# Editing an antibody Fv against the Streptomyces mobaraensis papain inhibitor

The target is the papain inhibitor from Streptomyces mobaraensis: DIPIGQKMTGKMTYYTDKGYGACGTPIDASSQDLVAIPAAWWTTPNPNNDPLCRGVSVEVSYNGRTIRVPVRDKCPSCDRTHIDLSQAAFAKLAPLDRGVVNGITWKFVR

The starting antibody Fv is: VH: QVQLQESGPGLVKPSETLSLTCTVSGFSIKGQRWHWVRQAPGKGLEWLGVIFGNVPLSYNTPFTSRLTISVDTSKNQFSLKLSSVTAADTAVYYCARREHFALEHWGQGTLVTVSS VL: EIVLTQSPDFQSVTPKEKVTITCRASQSVTRRFHWYQQKPDQSPKLLIKHASTLQSGIPSRFSGSGSGTDFTLTINSLEAEDAATYYCQQSFSYPYTFGQGTKLEIK

In silico complex, binder last:
Amino acid sequence: DIPIGQKMTGKMTYYTDKGYGACGTPIDASSQDLVAIPAAWWTTPNPNNDPLCRGVSVEVSYNGRTIRVPVRDKCPSCDRTHIDLSQAAFAKLAPLDRGVVNGITWKFVR
Amino acid sequence: QVQLQESGPGLVKPSETLSLTCTVSGFSIKGQRWHWVRQAPGKGLEWLGVIFGNVPLSYNTPFTSRLTISVDTSKNQFSLKLSSVTAADTAVYYCARREHFALEHWGQGTLVTVSS
Amino acid sequence: EIVLTQSPDFQSVTPKEKVTITCRASQSVTRRFHWYQQKPDQSPKLLIKHASTLQSGIPSRFSGSGSGTDFTLTINSLEAEDAATYYCQQSFSYPYTFGQGTKLEIK
């Protein structure tokens, strides 16, 4: 089960790619708000049908700012609390030249 | 236009460390996924690893104990070190940049021979 | 690790003929799948990204299709300059993996 509302502490990175996300829809991480979720949370062999792709978002908080972004993608390199945000989403929370930001909090939301 | 150029010694003795640098021109190294790929003579392509910022995101399984990838942002370069090399590590080494989930930009490749 | 298996390993082809190269993934890679061309003593060159999107500057005789586990590269009318080794590659999960390669020669 997806732990809706359970707060986690971890780190964020970002990516800029345009293509197809793990949920099977087109994405453009340079311009759209979205998040790639660590591989450990995915439960299906075909990620297009995963529960994470069905109306799940993430709320991310850092330095007094909070954003909500839809889950659209899978992060194969992320440990369980590391999220990979689209560049557009990351820029709302921290300068891009930071690259990797520790000490974020995040949770799954509907 | 992005240009990638590998540099380093072409000959390395067995058991020593292979060390290569990829110089990136025409584009900032920050905010991108940088990869190393190699190809033994007459063989196929073998992916080695990827780095984002100063954080290696993944190393291919056979290399996890021997491979280090790092970035020097002040020089706009990223590097590969492979320790304890053997003749099996003789290959052409390529650096590459991910764009749109593909390896769109490749360096010219540099041959490294492991021999006594 | 996701294994990519190409077919055929080698093909000798007459100019202007249609060439088909297939690649099968051991598990779904969605559309995170790409084709590269490599000529002797050169770096790999991206031909097709996301299974079917032609890279800028690549001739329209090249096309790709597929999604999930089964993918095809087609060269509609082979030209002499197409003699090369072709590799499929997935970027769905780390480690990234390549197929073993398909070498095309001109008869």

All structures and binding outcomes here are computed predictions, and none has been checked by experiment.

## 1. L:Tyr94Asp

The first variant carries L:Tyr94Asp and is predicted to bind better than the start, so it becomes the current lead. (H: and L: mark the antibody's heavy and light chains, target residues have no prefix, and numbering is sequential along each chain.) In CDR-L3, the aspartate rests against Pro76 and Ser77 just as the tyrosine did. The ring appears dispensable, but the contacts do not explain the gain.

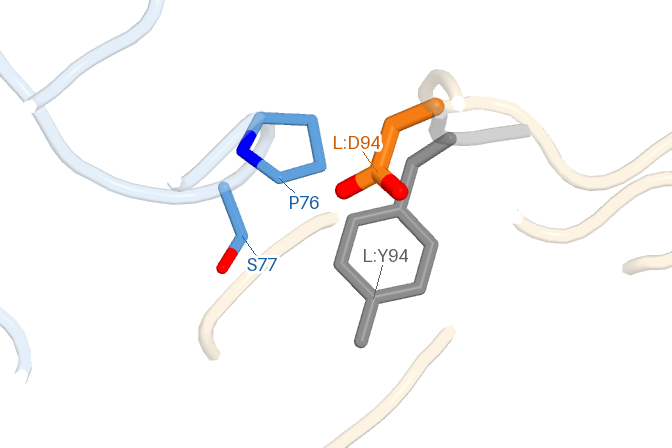
L:Tyr94Asp beside Pro76 and Ser77, with the old side chain in gray, the new one in orange and target residues in blue. In every panel, a dashed line is a polar contact in that particular model; a bond that most other predictions lack is treated as absent in the text.

## 2. H:Phe52Met + L:Thr30Tyr + L:His50Ile + L:Asp94Gln

With these four edits, predicted binding is greatly reduced, and the current lead stays. In the lead, H:Phe52 lies against Thr13, Tyr14, Gly99 and Val100, L:Thr30 meets Pro47, and L:Asp94 meets Pro76 and Ser77. L:His50 touches Gly19 and hydrogen-bonds to the Lys18 backbone. The variant cannot be placed reliably on the target, so its contacts are unknown, and no single edit can be blamed.

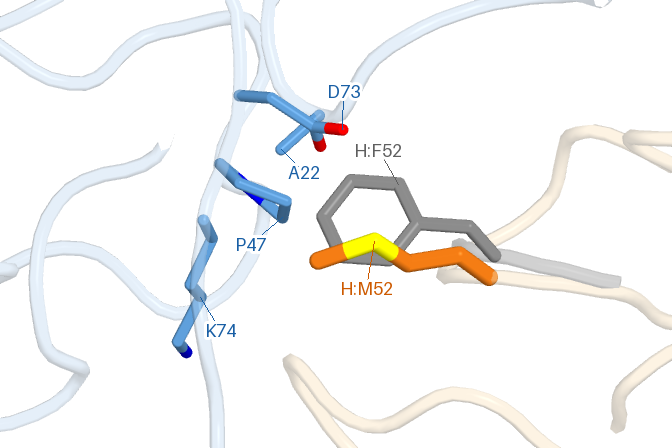
H:Phe52Met, with the old binder laid onto the new pose and Ala22, Pro47, Asp73 and Lys74 drawn.

## 3. L:Phe92Asn

L:Phe92Asn leaves predicted binding about unchanged and is not kept. This CDR-L3 position gives up ring packing on Pro47 for hydrogen bonds to Lys74, while H:Ser58 settles against Ser77. The new contacts seem to roughly repay the lost one.

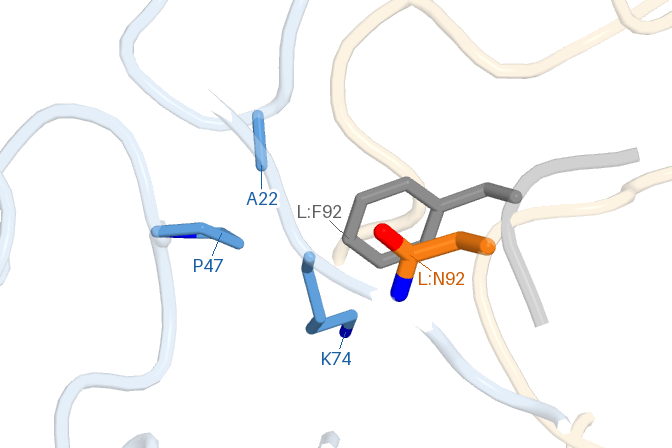
L:Phe92Asn with Ala22, Pro47 and Lys74.

## 4. H:Phe101Arg + L:Thr30Val + L:His50Thr + L:Phe92Leu

This combination is computed to be roughly neutral, so the current lead stands. In CDR-H3, H:Phe101 spreads over Tyr15, Asp17, Lys18, Gly19 and Ile27. Arginine covers only Tyr15 and Asp17, but it keeps the backbone hydrogen bond to Asp17 and adds salt bridges to Asp17 and Asp73.

L:Val30 still meets Pro47, and L:Leu92 reaches both Pro47 and Lys74. The shorter L:Thr50 only grazes Lys18 and Gly19, and L:Arg32 loses its hydrogen bond to Tyr20. The added charge pairing may offset these losses.

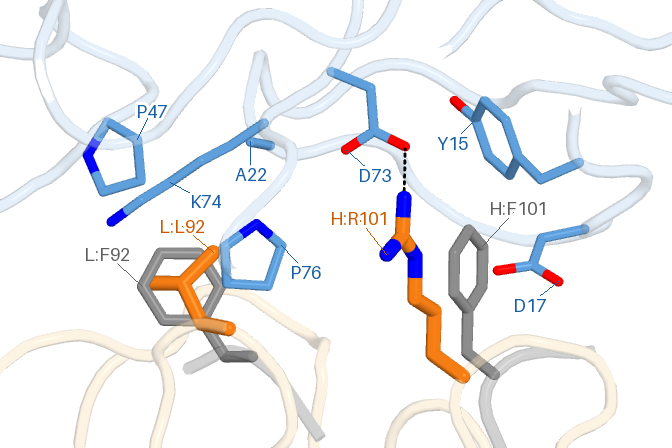
H:Phe101Arg + L:Phe92Leu among Tyr15, Asp17, Ala22, Pro47, Asp73, Lys74 and Pro76.

## 5. H:Arg33Met + H:Phe101Val + L:Arg31Val + L:Asp94Asn

The calculation strongly disfavors this set, and it is dropped. In the current lead, H:Arg33 of CDR-H1 pairs with Asp84 and hydrogen-bonds to the Tyr14 backbone, roles a methionine side chain cannot fill. Small valines replace the broadly packed H:Phe101 and the L:Arg31 that lies along Tyr20, and L:Asp94 loses its charge beside Pro76 and Ser77. No trustworthy complex emerges, and any of these changes could contribute.

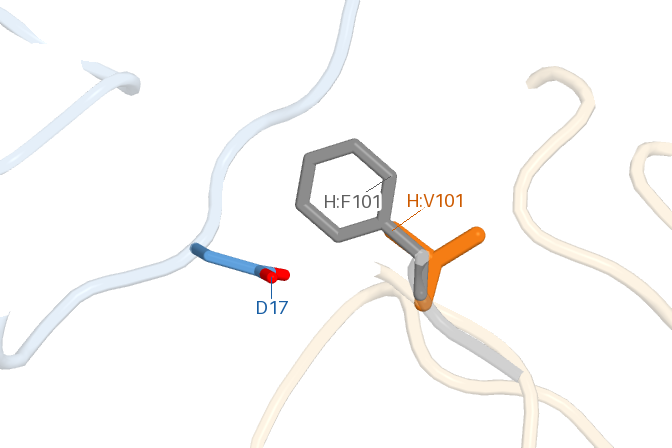
H:Phe101Val and Asp17, with the old binder superimposed on the new pose.

## 6. L:Ser93His

Predicted binding improves with L:Ser93His, which joins L:Tyr94Asp in the current lead. The serine in CDR-L3 only brushes Pro76, and the histidine only brushes Lys74 and Pro76. Next door, L:Phe92 gains packing on Ala22, so the benefit may come indirectly from a small adjustment of the loop.

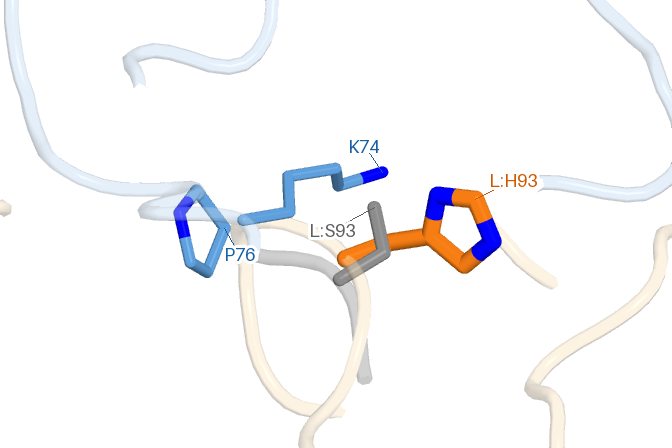
L:Ser93His near Lys74 and Pro76.

## 7. H:Leu57His + H:His100Asn + L:Arg31Leu + L:Arg32Tyr

The modelled interaction gets weaker with these edits, and the variant is set aside. H:His57 hydrogen-bonds to Ser77, which the leucine hardly reached, H:Asn100 adds a hydrogen bond to the Lys18 backbone, and L:Leu31 stays on Tyr20.

In CDR-L1, L:Tyr32 keeps the bond to the Tyr20 backbone and lies against Tyr20 and Gly21, but offers Asp73 only a hydrogen bond where arginine made a salt bridge. H:Val55 also leaves Val100. The lost charge pair is a plausible cause, though it is not tested alone.

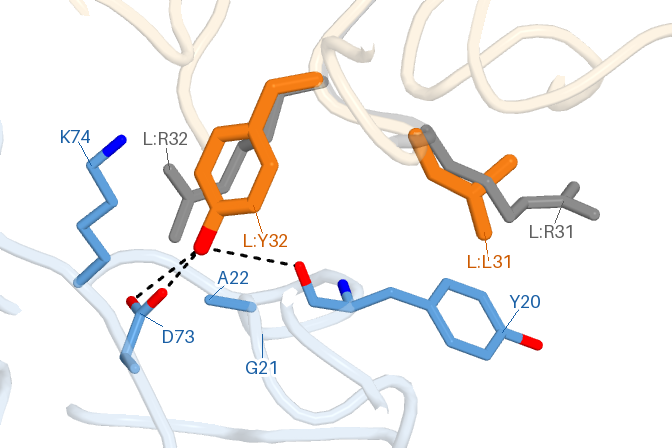
L:Arg32Tyr + L:Arg31Leu with Tyr20, Gly21, Ala22, Asp73 and Lys74.

## 8. H:Arg98Glu

On its own, H:Arg98Glu is computed to be highly unfavorable, and the arginine stays. That CDR-H3 residue forms a salt bridge with Asp17, whereas glutamate finds no lasting partner. H:His100 and H:Phe101 also lose their backbone hydrogen bonds to Asp17, and H:His100 comes off Lys18. Placing like charges together probably unsettles the loop, and new contacts elsewhere, including those to Thr13 and Ser77, do not compensate.

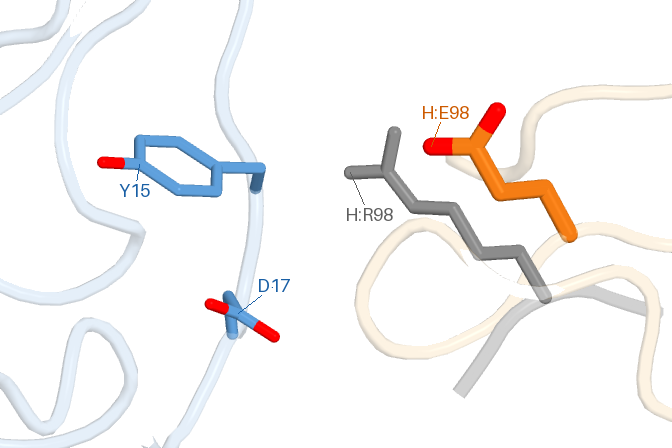
H:Arg98Glu with Tyr15 and Asp17.

## 9. H:Phe101Asn

The H:Phe101Asn variant is predicted to bind worse and is not carried forward. The backbone hydrogen bond to Asp17 survives, but the ring's packing across Tyr15, Asp17, Lys18, Gly19 and Ile27 is gone. Hydrogen bonds gained by H:His100 to Lys18 and by L:Phe92 to Lys74 fall short. Since arginine was tolerated in variant 4, the site seems to need a side chain large enough to reach its surface, aromatic or not.

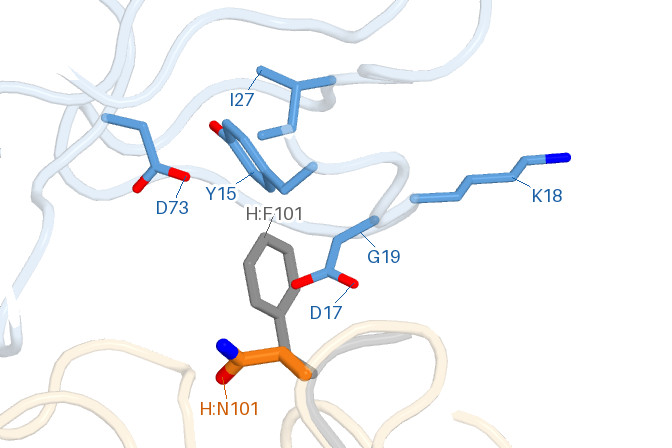
H:Phe101Asn among Tyr15, Asp17, Lys18, Gly19, Ile27 and Asp73.

## 10. L:Arg32Lys

L:Arg32Lys makes little difference to predicted binding, and the current lead is retained. Lysine keeps the salt bridge to Asp73 and trades the hydrogen bond to the Tyr20 backbone for packing on Gly21. Meanwhile, L:Phe92 and L:His93 gain hydrogen bonds to Lys74. This suggests that the positive charge matters more than which side chain supplies it.

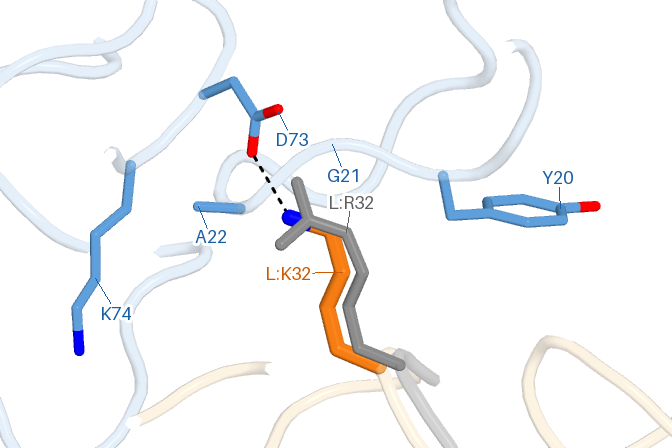
L:Arg32Lys beside Tyr20, Gly21, Ala22, Asp73 and Lys74.

## 11. H:Arg33Lys + H:Val55Trp + L:Arg32Tyr + L:Phe92Ser

Together these edits reduce predicted binding, and none is kept. H:Lys33 still pairs with Asp84 but loses the Tyr14 backbone, and H:Trp55 in CDR-H2 leans on Lys11 instead of Val100. L:Ser92 exchanges packing on Ala22, Pro47 and Lys74 for a backbone hydrogen bond to Lys74.

L:Tyr32 now sits on Gly21 and Ala22, bonding to the backbone of Ala22 in place of Tyr20, and again turns the Asp73 salt bridge into a hydrogen bond. That echoes variant 7, although the other edits could be responsible.

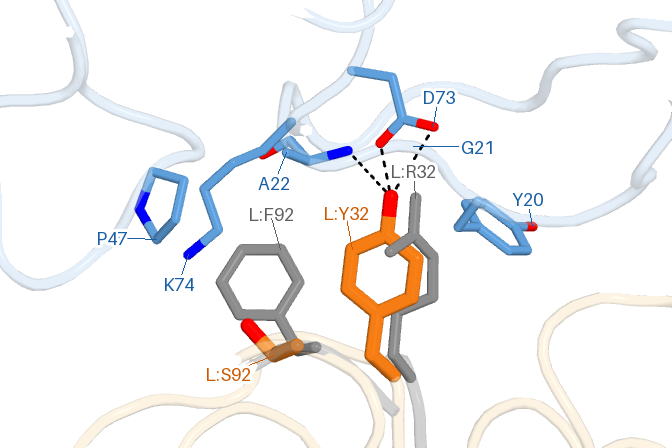
L:Arg32Tyr + L:Phe92Ser with Tyr20, Gly21, Ala22, Pro47, Asp73 and Lys74.

## 12. H:His100Asn + L:Arg32Lys + L:Phe92Asn + L:His93Asp

This variant is slightly favored by the calculation and becomes the current lead. L:Asp93 forms a salt bridge with Lys74, which the histidine only skimmed. H:Asn100 preserves the contacts with Asp17 and Lys18 and adds a hydrogen bond to the Lys18 backbone. L:Lys32 holds Asp73 and rests on Gly21, while L:Asn92 gives up most of the phenylalanine's contact.

Elsewhere, H:Leu57 and H:Ser58 close in on Ser77, and L:Ser28 on Asn46. L:Arg32Lys and L:Phe92Asn were each neutral in earlier leads, so the other two edits are the likelier contributors, but neither is isolated.

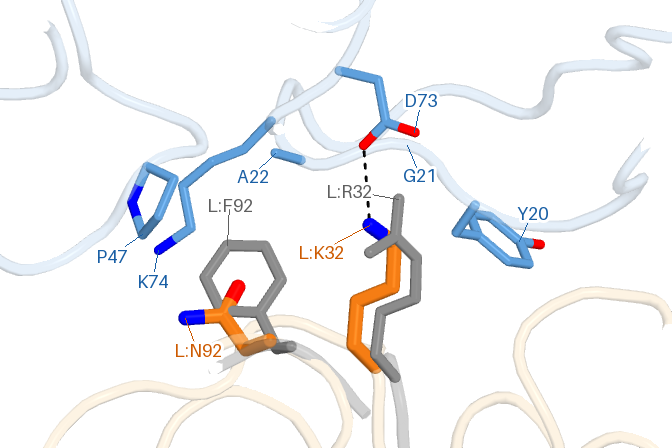
L:Arg32Lys + L:Phe92Asn with Tyr20, Gly21, Ala22, Pro47, Asp73 and Lys74.

## 13. L:Arg31Phe

With L:Arg31Phe, the modelled interaction holds about steady, and the edit is not adopted. Both side chains lie against Tyr20, so this CDR-L1 position probably contributes surface more than charge.

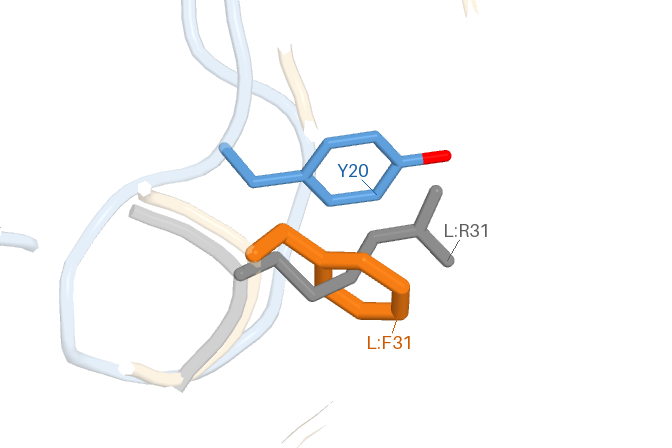
L:Arg31Phe next to Tyr20.

## 14. L:Thr30Gly

Predicted binding is essentially unchanged by L:Thr30Gly, so the current lead remains. Glycine loses the threonine's contact with Pro47, and L:Ser28 slips off Asn46. This edge of CDR-L1 apparently contributes little.

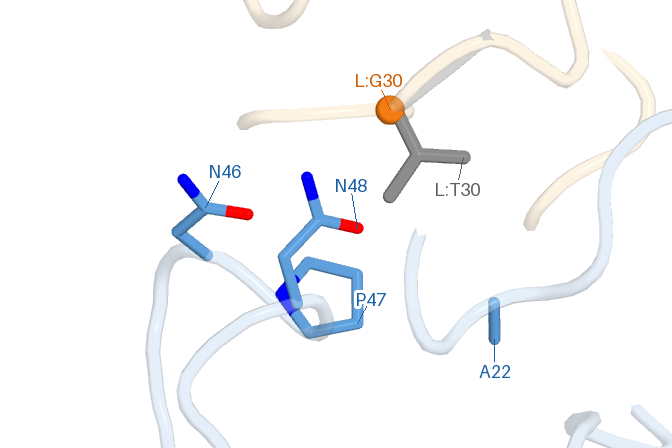
L:Thr30Gly with Ala22, Asn46, Pro47 and Asn48.

## The final design and what the target wants

The best design overall is variant 12: VH: QVQLQESGPGLVKPSETLSLTCTVSGFSIKGQRWHWVRQAPGKGLEWLGVIFGNVPLSYNTPFTSRLTISVDTSKNQFSLKLSSVTAADTAVYYCARRENFALEHWGQGTLVTVSS VL: EIVLTQSPDFQSVTPKEKVTITCRASQSVTRKFHWYQQKPDQSPKLLIKHASTLQSGIPSRFSGSGSGTDFTLTINSLEAEDAATYYCQQSNDDPYTFGQGTKLEIK

Relative to the start, it carries H:His100Asn + L:Arg32Lys + L:Phe92Asn + L:Ser93Asp + L:Tyr94Asp. It is predicted to bind far better than the starting Fv, and its interface is modelled with confidence.

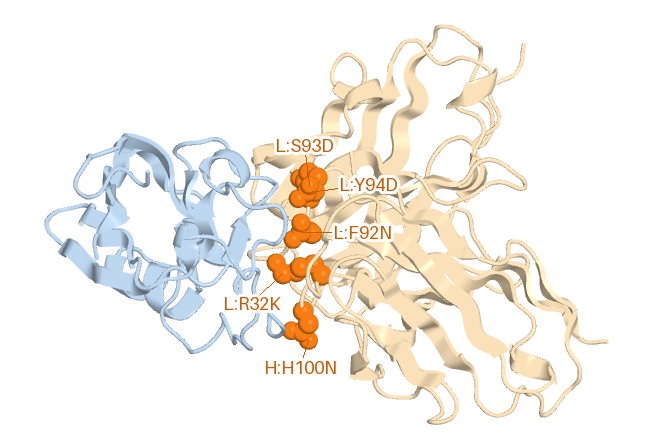
The whole final complex, with the target in pale blue, the binder in pale orange and side chains that differ from the start as orange spheres.

The predictions favor positive side chains facing the target's aspartates. The clearest case is H:Arg98 at Asp17. Arginine or lysine at L:32 for Asp73, and H:Arg33 for Asp84 and the Tyr14 backbone, also look important, though the evidence for needing them comes from combined edits. H:101 suits a large side chain that reaches Tyr15, and H:Phe52 is prudently kept, although it is never changed alone.

In CDR-L3, the predictions prefer aspartate to tyrosine at L:94 and histidine to serine at L:93. Aspartate at L:93, facing Lys74, and asparagine at H:100 are slightly favored as part of a set. L:30, L:31 and L:92 each tolerate a quite different side chain. The choices to avoid for predicted binding are a negative charge at H:98, a small side chain at H:101 and, less certainly, an uncharged residue at L:32 or H:33.